# Antibody design against a WGR domain-containing protein from Vibrio

Target sequence: MPRSDLDGLDISTIKFKMYHCNDNGSNKLWGYTCLGADTLVVYGAKGQKLNFYRKTHQSELLARNYIDKKVKEKMKKQYQFTQINCFSKNELRFATP

Starting antibody Fv, numbered sequentially along each chain: VH: QVQLVQSGAEVKKPGASVKVSCKAFGYTFTSDLIHWVRQAPGQGLEWVGWIFSSDPWTNYAQKFQGRVTMTRDTSISTAYMELSRLRSDDTAVYYCARQELLGLGGFIWGQGTMVTVSS VL: DIQMTQSPSSVSASVGDRVTIACRASESIGSAVNWYQQRPGKAPQLLIYAASFLASGVPSRFSGSGSGTDFTLTINSLQPEDFATYYCQQEYSGRYTFGGGTKLEIK

A model of the two together, with the target as the first chain:
Amino acid sequence: MPRSDLDGLDISTIKFKMYHCNDNGSNKLWGYTCLGADTLVVYGAKGQKLNFYRKTHQSELLARNYIDKKVKEKMKKQYQFTQINCFSKNELRFATP
Amino acid sequence: QVQLVQSGAEVKKPGASVKVSCKAFGYTFTSDLIHWVRQAPGQGLEWVGWIFSSDPWTNYAQKFQGRVTMTRDTSISTAYMELSRLRSDDTAVYYCARQELLGLGGFIWGQGTMVTVSS
Amino acid sequence: DIQMTQSPSSVSASVGDRVTIACRASESIGSAVNWYQQRPGKAPQLLIYAASFLASGVPSRFSGSGSGTDFTLTINSLQPEDFATYYCQQEYSGRYTFGGGTKLEIK
Repeated sequence: MPRSDLDGLDISTIKFKMYHCNDNGSNKLWGYTCLGADTLVVYGAKGQKLNFYRKTHQSELLARNYIDKKVKEKMKKQYQFTQINCFSKNELRFATP
Repeated sequence: QVQLVQSGAEVKKPGASVKVSCKAFGYTFTSDLIHWVRQAPGQGLEWVGWIFSSDPWTNYAQKFQGRVTMTRDTSISTAYMELSRLRSDDTAVYYCARQELLGLGGFIWGQGTMVTVSS
Repeated sequence: DIQMTQSPSSVSASVGDRVTIACRASESIGSAVNWYQQRPGKAPQLLIYAASFLASGVPSRFSGSGSGTDFTLTINSLQPEDFATYYCQQEYSGRYTFGGGTKLEIK
């Protein structure tokens, strides 16, 4: 478990805005939240552990612009908002440092 | 404090066009959806469409496709809705509403603009 | 587009009553439902987002529940200021639709 991904975070309290896309019978999930200059993203197949990543930007404005672009991309790919969700660590797959 | 202030009431004849403005205060007009929702007298809410505040990407309700155009001017934090080929059943209060993409759900609404279409 | 069928169209109730308003989506939409309160002559205001989350500043007597196709708004211990029309709204498709509304009248 890479410490930098979770440093200063209580992941179980973080609300992710979740989107769903049914791509030829394959259920894809994508979700995000912004915390200051950080963007946190979860993604993967429904029913599997979701991949998690954290990206720190030079400013809160840059973080907002980055995720705004990603949300637009997902909406153009027919991802649809489904729920707000919190995750336990056991539900997520973290990148190695 | 976030506020949306809309242009004043309009009276139009059938066949004309109307353009309603929605000016935002208290935040940067760059990272939200601006929705337009109308309400005929005594009736419910009807979604007309949205535009991204940061670019001209739009999505319109099928009923209004071909008659509605939504635009924005980010330099003055203002969104616009133009409805053409007006008919009497377009008489309604037209609301703009902000949807914050990056936070909690829900809309912050303008005060509404009455558009009356009559002969 | 996704149809949102709201019931009842109106209800009369007394202060202190519990009121439940239903909304049904024409297809499964997860929890992508918002609830709004509209007082006479005013713009709507958000009560509930994502089916069950209370918006900031909304009294705890309001609650929402449901997922899939069936959703409810509940008002516990009705107060005089709750006299208004209530709307559900789906946010699932990116082509938003509202329920027909429920007018709550206080006896």

All structures and outcomes here were computed, and none comes from a binding measurement.

## Light CDR1 and CDR3 near target Gln80 and Thr82

Trial 1 combined light I29D with light Y92E and was predicted to destabilize the complex severely. Light Ile29 had only grazed target Thr82, whereas light Tyr92 had hydrogen-bonded to target Gln80 and lain against both Gln80 and Thr82. The variant could not be placed reliably, and the loss could not be apportioned between its new carboxylates.

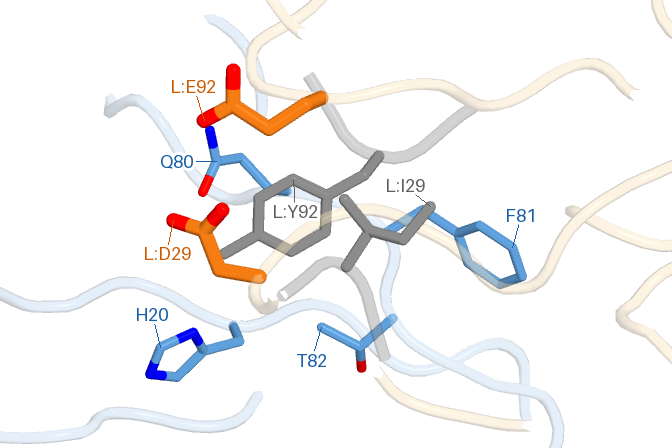
Light I29D and Y92E overlaid on the earlier pose, with old side chains gray, new ones orange, and target His20, Gln80, Phe81 and Thr82 blue. The close-ups each come from a single predicted structure, whose polar contacts are dashed; the description keeps to bonds found in a majority of the models.

## Heavy CDR2 near target Lys72

In trial 2, heavy S54R with heavy D55L was far inferior by the score to the reference, the best design so far. Heavy Ser54 had hydrogen-bonded to target Lys72, and heavy Asp55 had formed a salt bridge with it. No dependable pose emerged, but removing an acid and adding an arginine beside a lysine plausibly turned attraction into repulsion.

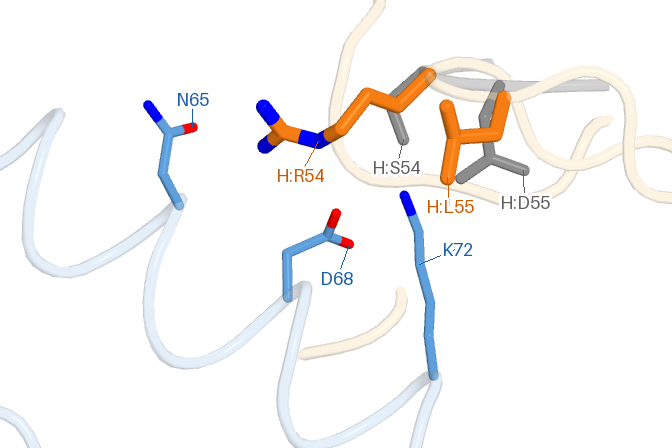
Heavy S54R and D55L overlaid on the earlier pose, with target Asn65, Asp68 and Lys72.

## Light loops and heavy CDR3 around the target's strands

Light F53V, in trial 3, was predicted to be strongly deleterious. Light Phe53 in CDR2 had rested against target Lys15 and Ile84, and with valine the binding mode became uncertain. The shorter side chain probably could not cover the same nonpolar surface.

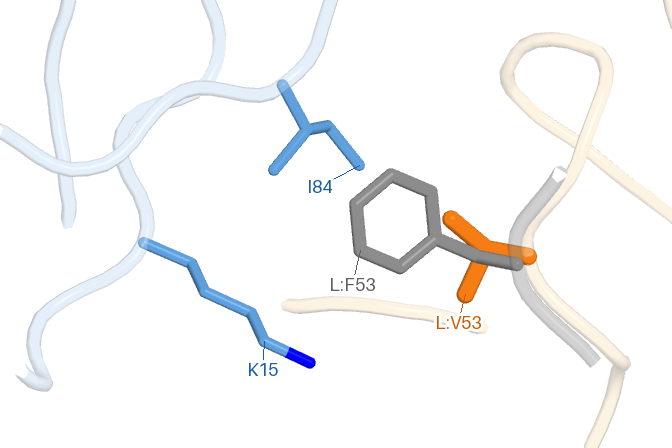
Light F53V with target Lys15 and Ile84.

Trial 4, heavy E100Q, was predicted to be neutral and was not kept. Heavy Glu100 in CDR3 had only brushed target Lys17 and Arg64, and glutamine made no lasting contact. The charge apparently contributed little in this design.

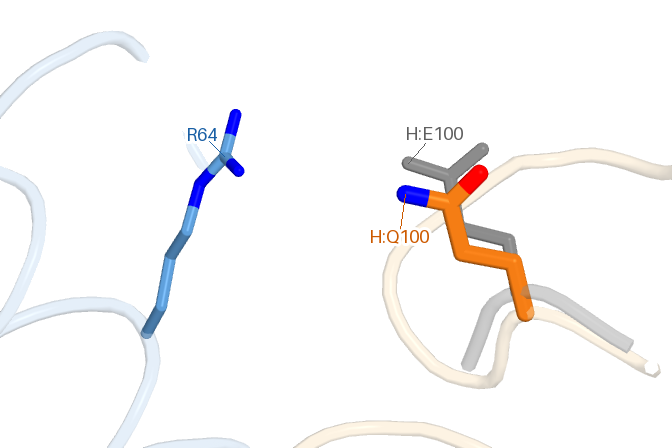
Heavy E100Q with target Arg64.

Trial 5 made light Y92E alone, which was predicted to destabilize the complex greatly. Without the tyrosine against target Gln80 and Thr82, the model again found no trustworthy arrangement. This replacement was thus sufficient for a loss like that of trial 1, although the effect of light I29D remained unknown.

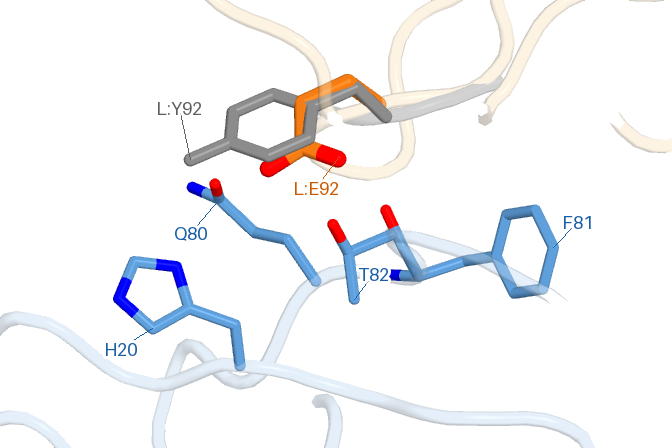
Light Y92E with target His20, Gln80, Phe81 and Thr82.

Pairing light S31N with light F53Y in trial 6 gave a design inferior by the score. Light Ser31 in CDR1 had bonded backbone to backbone with target Thr82 and touched Gln83; asparagine bonded to the backbone of target Ile84 instead. Light Tyr53 still met target Lys15 but no longer Ile84. Light Ala32 also lost its backbone bond to target Thr82, light Tyr49 its contact with Ile84, and light Glu91 its salt bridge to Lys17. New hydrogen bonds to target Lys17 and Gln80 evidently did not compensate.

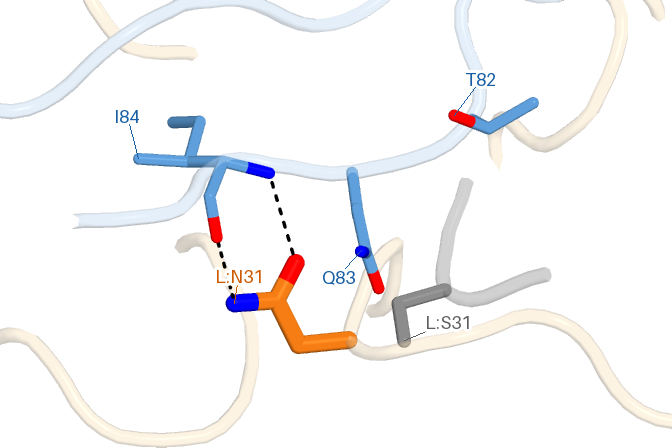
Light S31N with target Thr82, Gln83 and Ile84.

## Heavy CDR2 near target Met75

Heavy F52N left trial 7 level with the reference by the score, so the starting design stayed. Heavy Phe52 had leaned on target Lys72 and Met75, while asparagine scarcely reached Lys72. Either the ring had added little, or a new backbone bond between light Tyr92 and target Phe81 offset its removal.

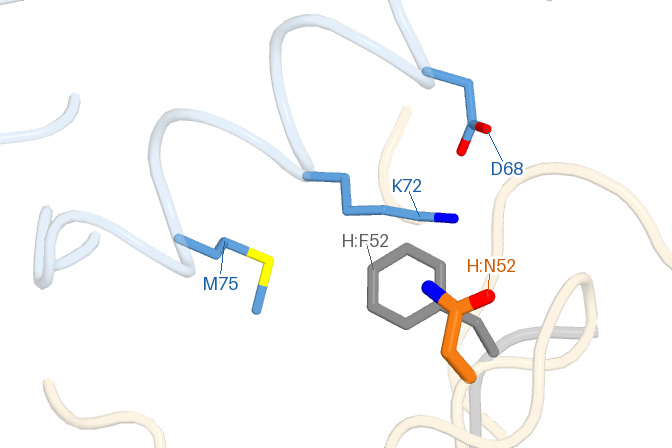
Heavy F52N with target Asp68, Lys72 and Met75.

## Light CDR1 along the target's Thr82 strand

Trial 8 introduced light G30Y, which was predicted to stabilize the complex. Glycine had hardly met target Thr82, but tyrosine lay against both His20 and Thr82, suggesting that the ring covered previously unused surface. Target Lys17 meanwhile exchanged its salt bridge with light Glu91 for a backbone hydrogen bond with heavy Leu101. This design became the reference.

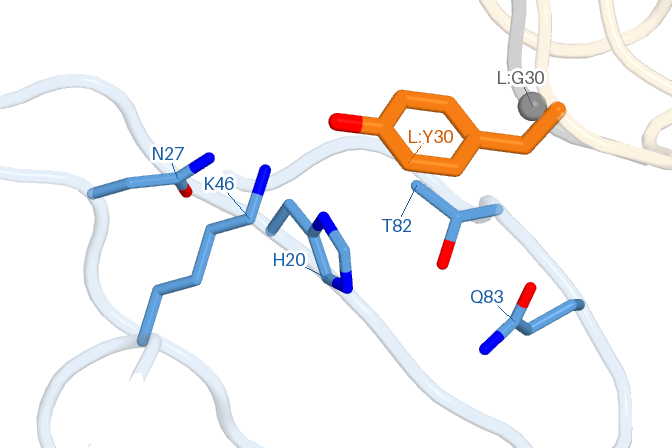
Light G30Y with target His20, Asn27, Lys46, Thr82 and Gln83.

On that background, light S31N alone was predicted to be strongly deleterious in trial 9. Asparagine kept the contact with target Gln83 and bonded to the Ile84 backbone, but light residues 31 and 32 both lost their backbone pairing with target Thr82. Light Phe53 also left target Ile84, and light Tyr92 lost its hydrogen bond to Gln80, although some packing appeared elsewhere. Both variants containing this asparagine lost the pairing, which suggests that it mattered more than the contacts gained.

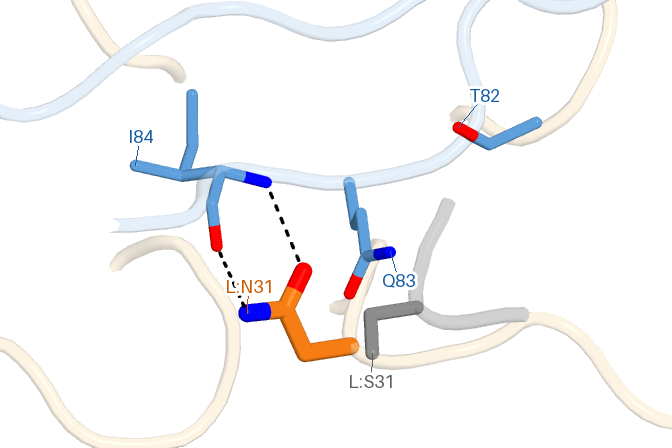
Light S31N with target Thr82, Gln83 and Ile84.

## Heavy CDR1 beside the target's helix

For heavy S31T, trial 10, the prediction was neutral and the reference stood. Serine had skimmed target Asp68, and threonine settled against Asp68 and Lys72, while heavy Leu101 lost its backbone bond to target Lys17. The added packing brought no net benefit.

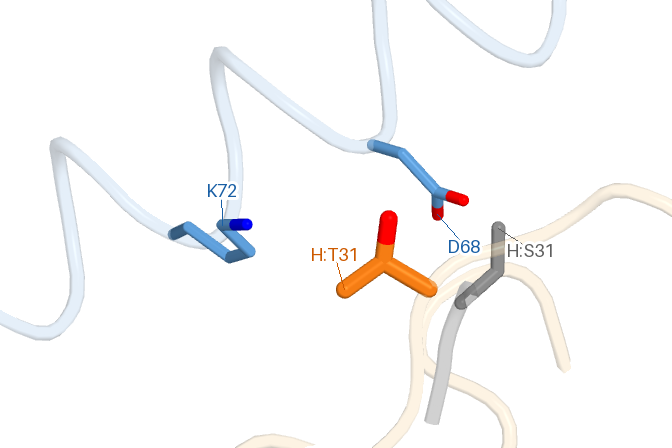
Heavy S31T with target Asp68 and Lys72.

Trial 11, heavy L33V, was predicted neither to stabilize nor to destabilize the complex, and was dropped. Neither side chain engaged the target consistently. Heavy Leu101 gained contact with target Asp68 but lost its bond to Lys17, and light Tyr30 parted from target His20, all without evident cost.

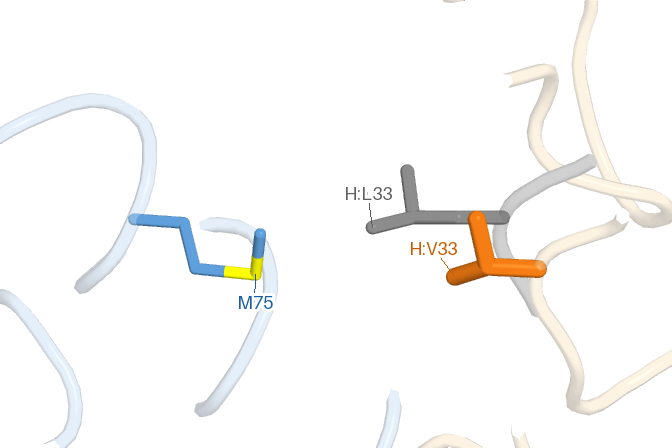
Heavy L33V with target Met75.

## The CDR3 loops of both chains

By the score, light Y92K in trial 12 was inferior to the reference. Lysine still lay along target Gln80 but lacked tyrosine's hydrogen bond to it and its contact with Thr82. Since both an acid and a base fared worse here, the position probably depended on tyrosine's broad ring and hydrogen bonding.

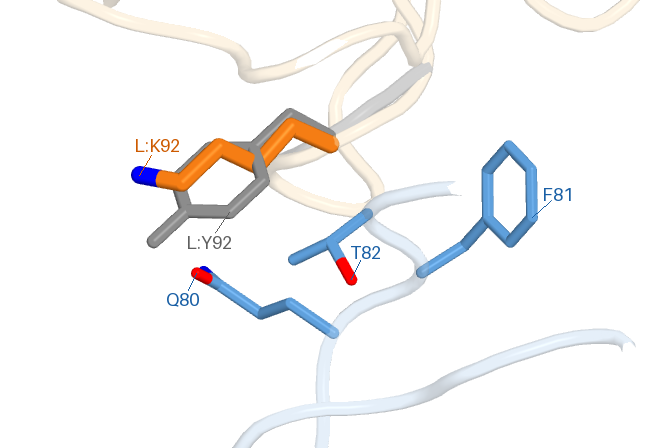
Light Y92K with target Gln80, Phe81 and Thr82.

Heavy L101P was predicted to be neutral in trial 13 and was not carried forward. Proline preserved leucine's backbone bond to target Tyr32 and contact with Val71, lost the bond to Lys17, and touched Asp68 in place of Lys72. Heavy Leu104 gained contact with target Lys17. The leucine side chain itself therefore seemed replaceable.

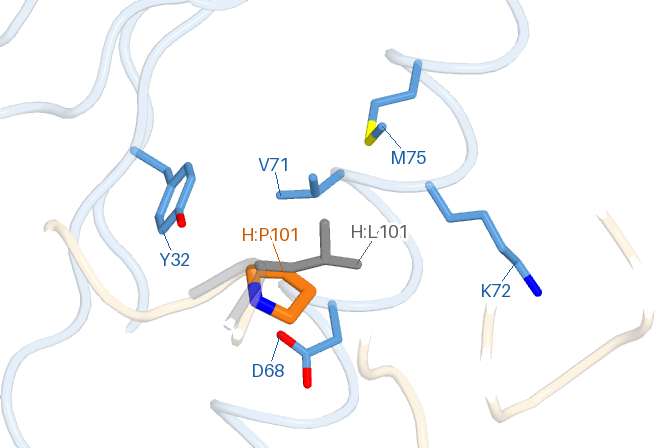
Heavy L101P with target Tyr32, Asp68, Val71, Lys72 and Met75.

## Heavy CDR2 and CDR3 along the target's helix

In trial 14, heavy F52W was predicted to be beneficial and entered the reference. Tryptophan retained phenylalanine's contacts with target Lys72 and Met75, reached Val71, and hydrogen-bonded to Asp68. Indole combines a wide nonpolar face with an NH donor, which may explain its advantage over both phenylalanine and asparagine. Heavy Ser54 also bonded to target Asp68, heavy Leu102 shifted from target Tyr32 to Cys34, and heavy Leu104 met target Lys15. A salt bridge that heavy Glu100 had by then formed with target Arg64 was lost.

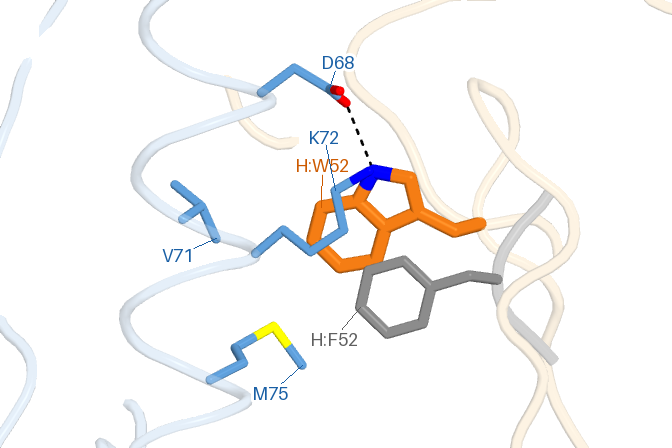
Heavy F52W with target Asp68, Val71, Lys72 and Met75.

Trial 15 joined heavy E100D and heavy G103A, and the result was superior by the score, so both were kept. Heavy Glu100 had made a backbone hydrogen bond to target Lys17, whereas the shorter aspartate formed a salt bridge with Arg64. Heavy Ala103 maintained glycine's backbone bond to target Lys17, and its methyl group may have restrained the loop. Neither replacement was tested alone, so the gain belonged to the pair.

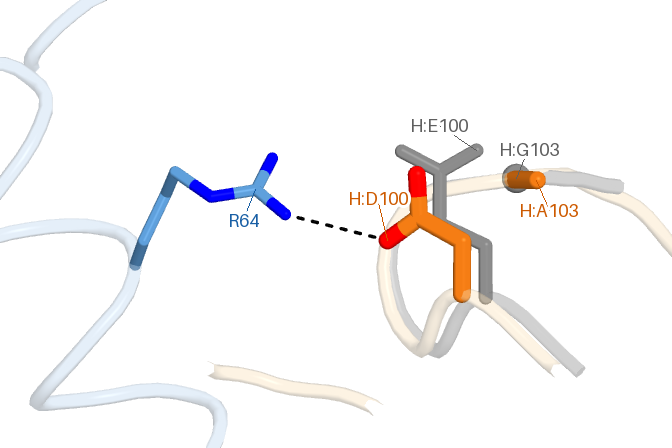
Heavy E100D and G103A with target Arg64.

Heavy D100S with light S93V, trial 16, was predicted to be neutral and left the reference unchanged. Heavy Ser100 traded the salt bridge with target Arg64 for a backbone bond to Lys17, and heavy Trp52 gained packing against target Asp68. Light residue 93 stayed at the fringe of target Gln80. The salt bridge thus appeared dispensable, at least in this combination.

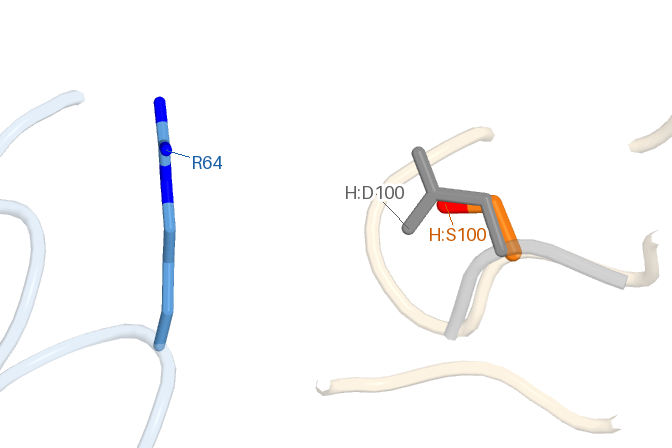
Heavy D100S with target Arg64.

## The whole interface

The best design came from trial 15 and carried light G30Y with heavy F52W, E100D and G103A. It was far superior to the start by the score, and its interface was modelled with confidence.

Final design: VH: QVQLVQSGAEVKKPGASVKVSCKAFGYTFTSDLIHWVRQAPGQGLEWVGWIWSSDPWTNYAQKFQGRVTMTRDTSISTAYMELSRLRSDDTAVYYCARQDLLALGGFIWGQGTMVTVSS VL: DIQMTQSPSSVSASVGDRVTIACRASESIYSAVNWYQQRPGKAPQLLIYAASFLASGVPSRFSGSGSGTDFTLTINSLQPEDFATYYCQQEYSGRYTFGGGTKLEIK

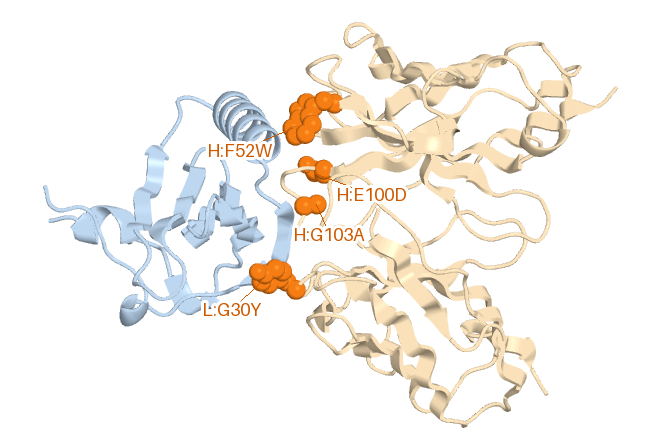
The final complex, with the target pale blue, the binder pale orange, and side chains that differ from the start as orange spheres.

Along the target's strands, the predictions favored backbone pairing of light Ser31 and Ala32 with target Thr82, surrounded by aromatic side chains. These were light Tyr30 at target His20 and Thr82, light Tyr92 at target Gln80 and Thr82, and light Phe53 at target Lys15 and Ile84.

On the helix, they favored heavy Trp52, a large ring able to donate a hydrogen bond to target Asp68, alongside small polar heavy Ser54 and acidic heavy Asp55 near target Lys72. Heavy Trp57 covered target Lys72, Met75 and Lys76 but was never varied. In heavy CDR3, they favored Asp100 together with Ala103, in a loop that made backbone bonds to target Lys17 and Tyr32, although an acid at position 100 did not seem essential.

The predictions argued against asparagine at light 31, valine at light 53, glutamate or lysine at light 92, and the arginine and leucine pair at heavy 54 and 55.